# Antibody variants against an HPr phosphocarrier

The target is an HPr-family phosphocarrier from Ectothiorhodospiraceae.

Target sequence: MNCQSEEHPQPNQGPTAVASQAMDIVNTLGLHARAAGKFSALAAEFPCQIRVTRGQRTVDGKSVMGLMMLAAGCGSQILVEAEGDQAEEALAALSRLVANGFDEGPGAPSPHPGDKGDD

Starting Fv, numbered sequentially along each chain: VH: QVQLVQSGAEVKKPGASVKVSCKASGYTFTEIYIHWVRQAPGQGLEWMGRILFEYGKTKYAPRLQDRVTMTRDTSTSTVYMELSSLRSEDTAVYYCAREIDPDGIAYWGQGTTVTVSS VL: DVVMTQSPLSLPVTLGQPASISCKSSQSLLDVLLEHNLHWFQQRPGQSPRRLIYKASNRDSGVPDRFSGSGSGTDFTLKISRVEAEDVGVYYCMQSLELPLTFGQGTRLEIK

This is the structural model for those sequences.
């Protein structure tokens, strides 16, 4: 019974291989326009290709519109794949951004009072 | 609260280099861009470049890219801008400035006067 | 590079009167999220710049409500509904759509 050798692709094989990591969405508004903007801007600092999957949909991690189409709300999970130069560095950076709730913090979402609804 | 404190004034001769520091506090981490902007006497603002603090990724203004280097030290929450091959035209006040969400430069350091004269 | 053009470059204003500053960009500053990447800064004499308005119309925290921004595409305006003595200084617009970031030439506001 060789469950592990047959069910799982090999882990990351080095800097030029495809690397992947599941990331949990923890901020109240989820992967909305501002969060998608932050994710895509950070991803663009790395030369590797970045793909983000939720459910059956995969989008370019450097595309704000693509990321918004995932509709990844609070409590959902995304799979982030990076391929090419600096792939592991990109995943680490993006994982930190997502884990910190896109710097929105779980206790302090705050649209400006009396102006417009954010998002 | 974000605060940016820059190093003191410098007087340099043409051909020298200058390295200005900017110490940041109140950072939480990641996606914090620090920009450098200079202002020659009596003139407007010129963007020099930016550094992504956590990862050291830089972009420079094309006019300066051969002479400017930006670095950071994460252990001291400090960024540095070094300008080489100084000319009299580089006499200016040099500002560091932090981006905040949602966008753009928001918080500015106090400025560092660099005077280039023979 | 995106060229930012301010007018007027000198703006003498009587205390308590409105002021209006124009900023025009050489290309649209609208991004794919339908936000205008245009920002306004105030520089009081002897001080560092301070952000007043971000994304064309959003007033920064702590900025008095007599300051407002408007505009779209390539044409933007900063208005001060009633100028106070503390408003003396130079006002800059800046675009953040493309690198290099570029500023307008500045508008010097003075009390006449």
């Amino acid at each position: 019974m060789n469950c592990q050798s047959e069910e799982h692709p090999q882990p990351n094989q080095g800097p030029t291989a495809v690397a992947s990591q599941a990331m949990d969405i923890v901020n109240t508004l989820g992967l909305h326009a501002r969060a998608a903007g932050k994710f895509s801007a950070l991803a663009a600092e790395f030369p590797c290709q970045i793909r983000v999957t939720r459910g059956q949909r995969t989008v370019d991690g450097k595309s704000v519109m693509g990321l918004m189409m995932l509709a990844a709300g609070c409590g959902s999970q995304i799979l982030v794949e990076a391929e090419g130069d600096q792939a592991e560095e990109a995943l680490a950076a993006l994982s930190r951004l997502v884990a910190n709730g896109f710097d929105e913090g779980p206790g302090a979402p705050s649209p400006h009072p009396g102006d417009k609804g954010d998002d | 609260q974000v605060q940016l404190v820059q190093s003191g004034a410098e007087v340099k001769k043409p051909g020298a280099s200058v390295k200005v520091s900017c110490k940041a506090s109140g950072y939480t981490f990641t996606e914090i861009y620090i920009h450098w902007v200079r202002q020659a006497p009596g003139q407007g603002l010129e963007w020099m470049g930016r550094i992504l603090f956590e990862y050291g990724k830089t972009k420079y203004a094309p006019r300066l890219q051969d002479r400017v280097t930006m670095t950071r030290d994460t252990s001291t929450s400090t960024v540095y801008m070094e300008l080489s091959s100084l000319r009299s035209e580089d006499t200016a006040v040099y500002y560091c400035a932090r981006e905040i969400d949602p966008d753009g430069i928001a918080y500015w350091g106090q400025g560092t006067t660099v005077t280039v004269s023979s | 590079d995106v060229v930012m053009t301010q007018s007027p470059l000198s703006l003498p204003v009587t205390l308590g009167q409105p002021a209006s500053i124009s900023c025009k960009s050489s290309q649209s500053l609208l991004d794919v999220l339908l936000e205008h990447n245009l920002h306004w800064f105030q520089q009081r004499p002897g001080q560092s710049p301070r952000r007043l308005i971000y994304k064309a119309s959003n007033r920064d925290s702590g900025v008095p409500d007599r300051f407002s921004g408007s505009g779209s595409g390539t044409d933007f305006t900063l208005k001060i509904s009633r100028v106070e003595a503390e408003d003396v200084g130079v006002y800059y617009c800046m675009q953040s759509l493309e690198l290099p970031l570029t500023f307008g030439q500045g508008t010097r506001l003075e009390i006449k």

All structures and outcomes here are computed predictions, untested by experiment.

## The VH CDR-H1 and CDR-H2 loops

Problem: Step 1 takes the starting design as the reference and makes VH R50H and E54I, both in CDR-H2. How does the variant fare?

Solution: It is predicted to bind far worse. In the reference, VH R50 forms a salt bridge with target E45, and VH E54 forms one with target R96. The variant cannot be placed reliably, but a short, mostly neutral histidine and a nonpolar isoleucine would probably sustain neither bridge. Their separate costs are unknown.

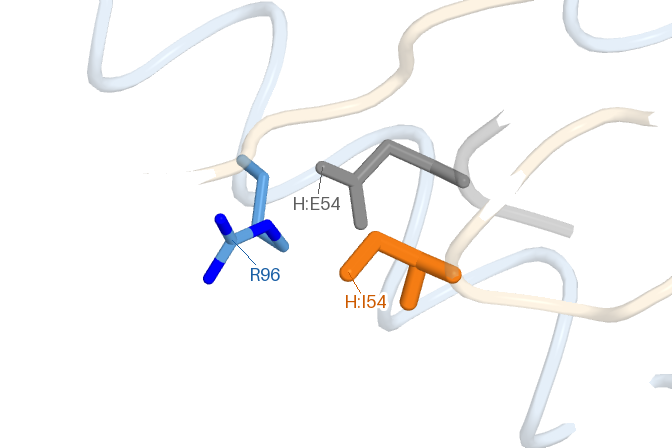
VH E54I beside target R96, with the old side chain gray, the new one orange and the target blue. The close-ups each come from a single predicted structure, whose polar contacts are dashed; the description keeps to bonds found in a majority of the models.

Problem: Step 2 combines VH E31Y in CDR-H1 with VH K57L in CDR-H2. What follows?

Solution: The pair is computed to be strongly unfavorable. VH E31 touches target L97 and sits near the like charge of target D103. VH K57 lies against target E45 and F46 and hydrogen-bonds to target Q86. Leucine cannot make that bond, which may matter, although the new contacts are uncertain.

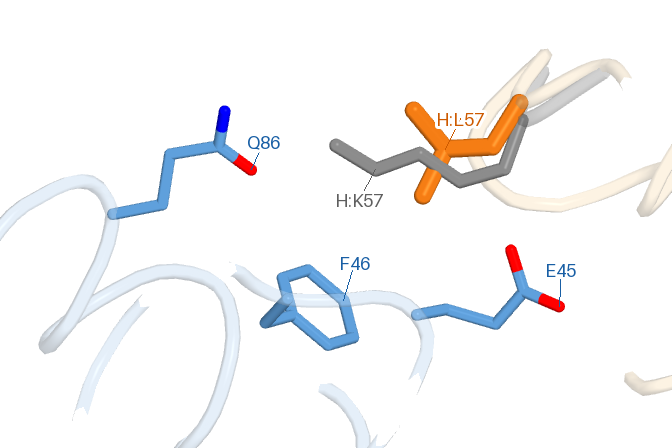
VH K57L, overlaid on the reference pose, with target E45, F46 and Q86.

Problem: What do the conservative mutations VH Y33F and E54D do in step 3?

Solution: They are predicted to diminish binding greatly. VH Y33, in CDR-H1, rests against target E45 and hydrogen-bonds to it. Phenylalanine lacks the hydroxyl, while aspartate at VH 54 keeps the charge but may fall short of target R96. No dependable pose emerges to confirm either explanation.

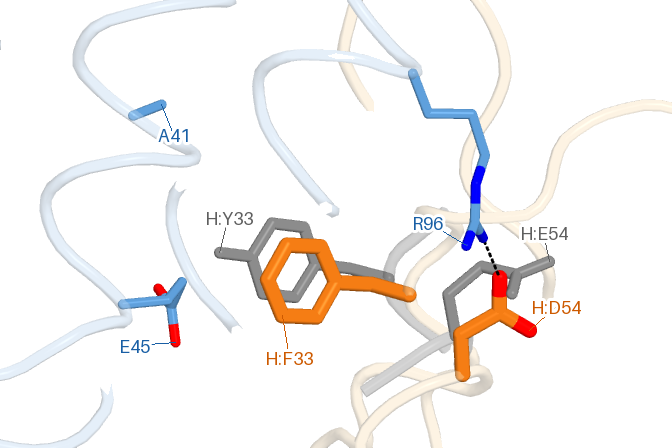
VH Y33F and E54D with target A41, E45 and R96.

Problem: Step 4 makes only VH Y55F, in CDR-H2. What is the effect?

Solution: This variant is predicted to bind much worse. VH Y55 nestles against L42 and A93 on the target's helices. Phenylalanine keeps the ring, yet its placement is unresolved. The hydroxyl seems to matter, though those nonpolar contacts do not explain why.

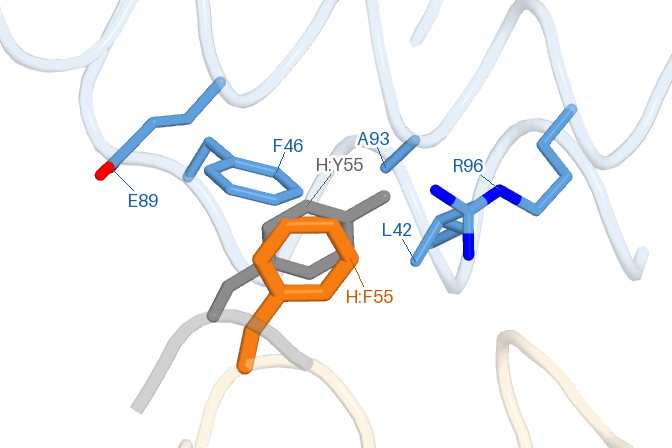
VH Y55F among target L42, F46, E89, A93 and R96.

Problem: Step 5 pairs VH Y55L with VL L33G in CDR-L1. How does it compare?

Solution: The combination is computed to be highly unfavorable, and its binding geometry is uncertain. Leucine replaces the broad ring against target L42 and A93, while glycine removes the VL side chain that meets target V64. Either loss of surface could contribute.

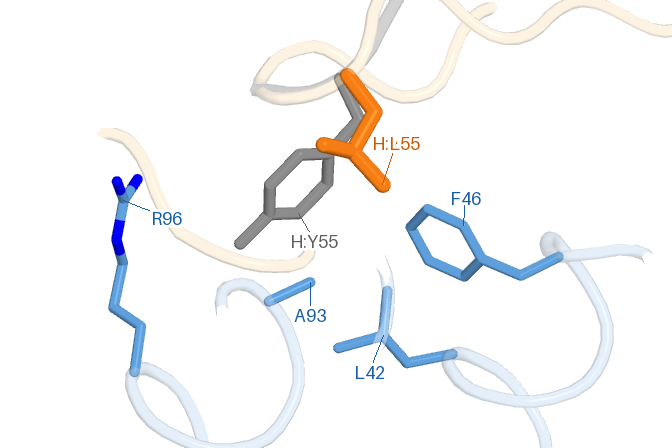
VH Y55L, overlaid on the reference pose, with target L42, F46, A93 and R96.

Problem: How does VH K57R perform in step 6?

Solution: It is predicted to diminish binding sharply, leaving no trustworthy pose. Positive charge alone is apparently insufficient. Arginine's larger, flat tip may fit poorly where lysine lies along target E45 and F46 and reaches Q86.

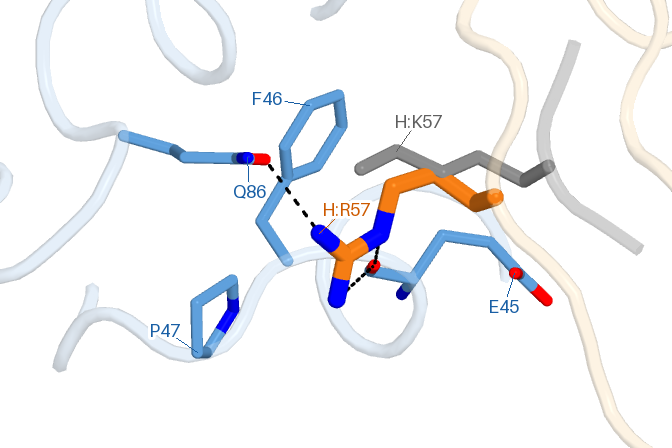
VH K57R with target E45, F46, P47 and Q86.

Problem: Step 7 tries VH K57V. What happens?

Solution: The variant is predicted to bind far worse. Its contacts cannot be assigned, but valine is short, branched and unable to hydrogen-bond to target Q86 through its side chain. Together with the leucine and arginine variants, this suggests a need for lysine's slim chain and terminal amine.

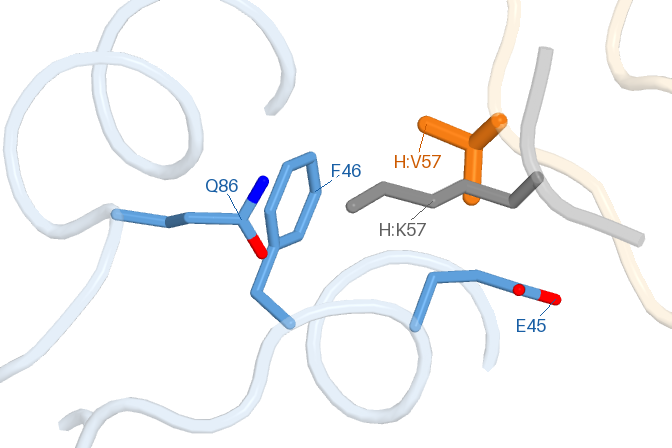
VH K57V with target E45, F46 and Q86.

Problem: What comes of VH Y55D in step 8?

Solution: The mutation is computed to be very unfavorable, and the complex is poorly defined. A small, charged aspartate plausibly makes a poor cover for nonpolar target L42 and A93. Every replacement tried here lacks tyrosine's combination of ring and hydroxyl, and the starting design remains the reference.

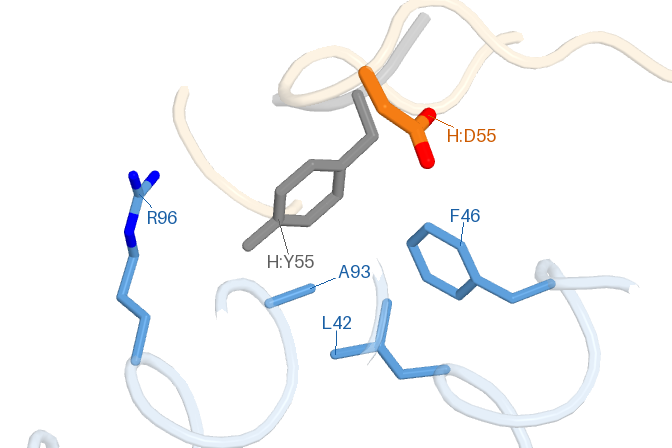
VH Y55D, overlaid on the reference pose, with target L42, F46, A93 and R96.

## VH position 31 and CDR-H3

Problem: Step 9 combines VH E31Y with VH I100M in CDR-H3. How does the variant fare?

Solution: It is predicted to bind better and becomes the reference. The pose shifts, and VH Y31 lies against target K38 and L42, whereas glutamate touches target L97 and sits near acidic target D103. VH M100 reaches target P111 and H112, where isoleucine has no consistent contact. Relieved repulsion and added packing may both help, but neither mutation is isolated. Since E31Y is tolerated here, K57L is the likelier cause of the loss in step 2.

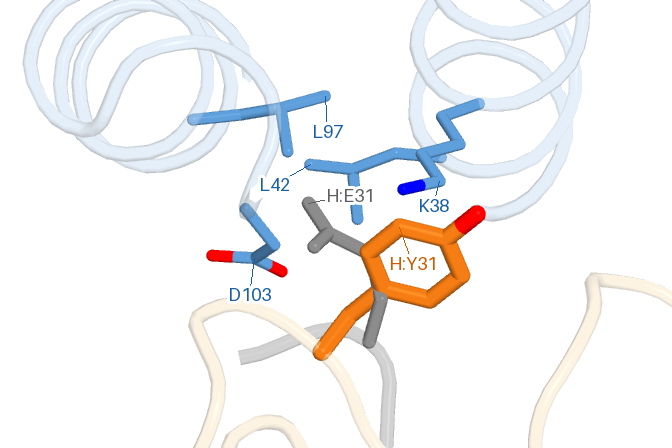
VH E31Y with target K38, L42, L97 and D103.

Problem: Step 10 makes VH Y31F. What is the effect?

Solution: The mutation is predicted to boost binding and is carried forward. With another shift in pose, VH F31 retains target K38 and L42, adds target A41, and gains a backbone hydrogen bond with target D103. A ring without a hydroxyl may settle better against this helix. The contrast with VH Y55F shows how much a substitution depends on its surroundings.

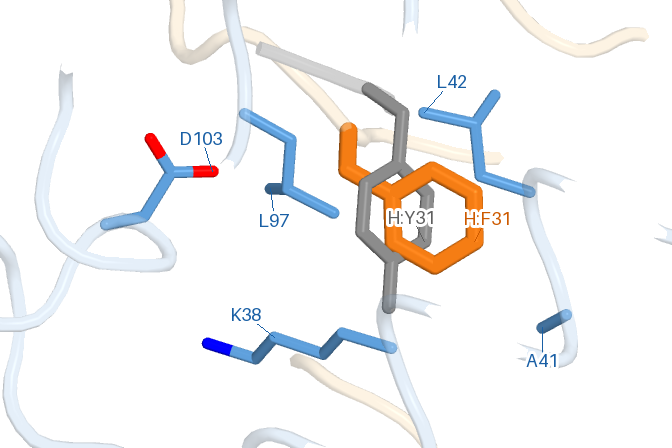
VH Y31F with target K38, A41, L42, L97 and D103.

Problem: What does VH P102L, in CDR-H3, do in step 11?

Solution: It is computed to be favorable and joins the reference. Proline only grazes target K38, whereas leucine covers target G37, K38 and A41. Glycine and alanine leave room on the helix surface, which the longer nonpolar side chain probably fills.

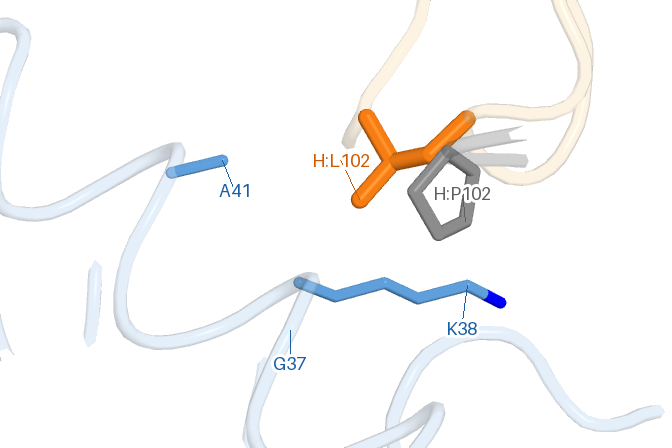
VH P102L with target G37, K38 and A41.

## VH position 31 and the VL loops

Problem: Step 12 introduces VH F31H and VL L33W. How does it compare?

Solution: The variant is predicted to bind much worse. VH H31 keeps target L42, touches target L97 and hydrogen-bonds to target D103, but gives up target K38 and A41. VL W33 adds target G37 to leucine's contacts with target A33 and V64. Elsewhere, VH T30 loses its backbone hydrogen bond with target D103, and VH L102 loses target A41. These losses may outweigh the gains, though neither mutation can be blamed alone.

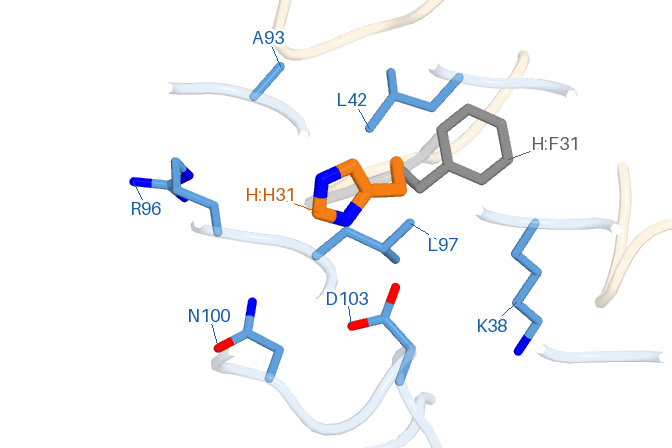
VH F31H with nearby target residues, including K38, L42, L97 and D103.

Problem: Step 13 pairs VH F31E with VL N58D in CDR-L2. What follows?

Solution: Together they are predicted to diminish binding greatly. VH E31 loses the ring's contacts and brings negative charge near target D103. The pose shifts, breaking VH F29's contact and VH T30's backbone hydrogen bond with that aspartate. Neither residue at VL 58 consistently meets the target, so F31E is the more plausible cause.

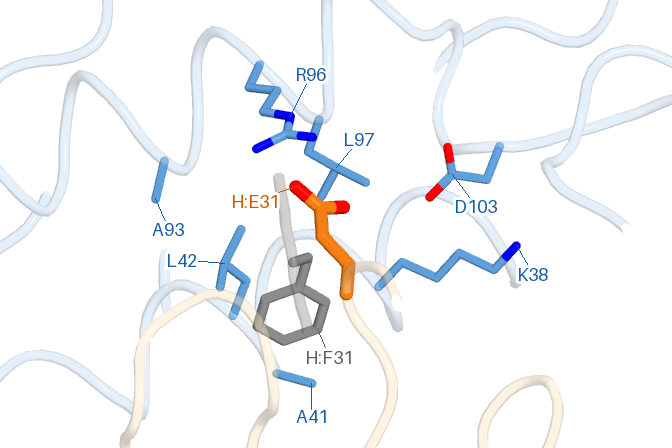
VH F31E with nearby target residues, including K38, A41, L42 and D103.

Problem: How does VL E35D, in CDR-L1, perform in step 14?

Solution: Predicted binding is essentially unchanged, and the reference stays. Neither side chain makes a lasting target contact, which probably explains why shortening it matters little.

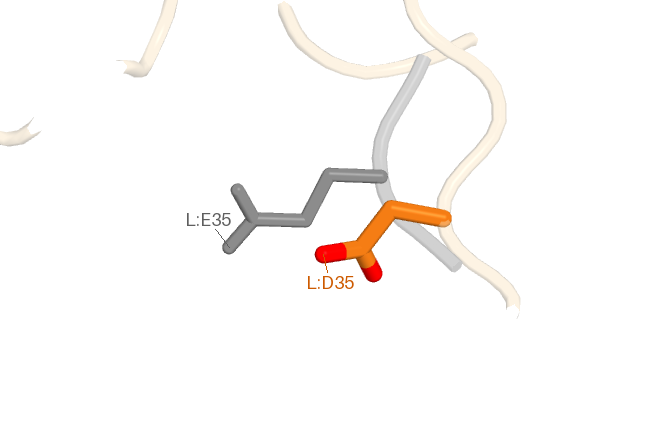
VL E35D, with no target residue close enough to draw.

## The whole interface

The best design in the series carries VH E31F, I100M and P102L. It is predicted to bind far better than the start, with a confidently modelled interface.

Its sequence: VH: QVQLVQSGAEVKKPGASVKVSCKASGYTFTFIYIHWVRQAPGQGLEWMGRILFEYGKTKYAPRLQDRVTMTRDTSTSTVYMELSSLRSEDTAVYYCAREMDLDGIAYWGQGTTVTVSS VL: DVVMTQSPLSLPVTLGQPASISCKSSQSLLDVLLEHNLHWFQQRPGQSPRRLIYKASNRDSGVPDRFSGSGSGTDFTLKISRVEAEDVGVYYCMQSLELPLTFGQGTRLEIK

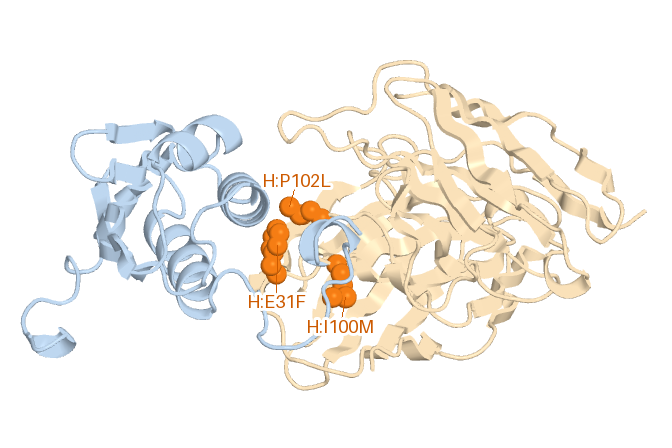
The final complex, with the target pale blue, the binder pale orange and side chains that differ from the start as orange spheres.

The predictions favor nonpolar side chains along the target helix bearing G37, K38, A41 and L42, with phenylalanine at VH 31 and leucine at VH 102. VH M100 is retained, but its own contribution is untested and its earlier contacts are not evident in the final model.

Around this patch, they favor complementary polar groups: VH R50 and Y33 for target E45, VH E54 for target R96, and VH T30 for target D103. VH D101, never varied, forms salt bridges with target R34 and K38. Single mutations support keeping tyrosine at VH 55, against target L42 and A93, and lysine at VH 57, reaching target Q86. VL L33 supplies nonpolar contact with target A33 and V64.

The predictions argue against an acid at VH 31, against disturbing the salt bridges, and against assuming that a similar side chain will serve at VH 55 or 57.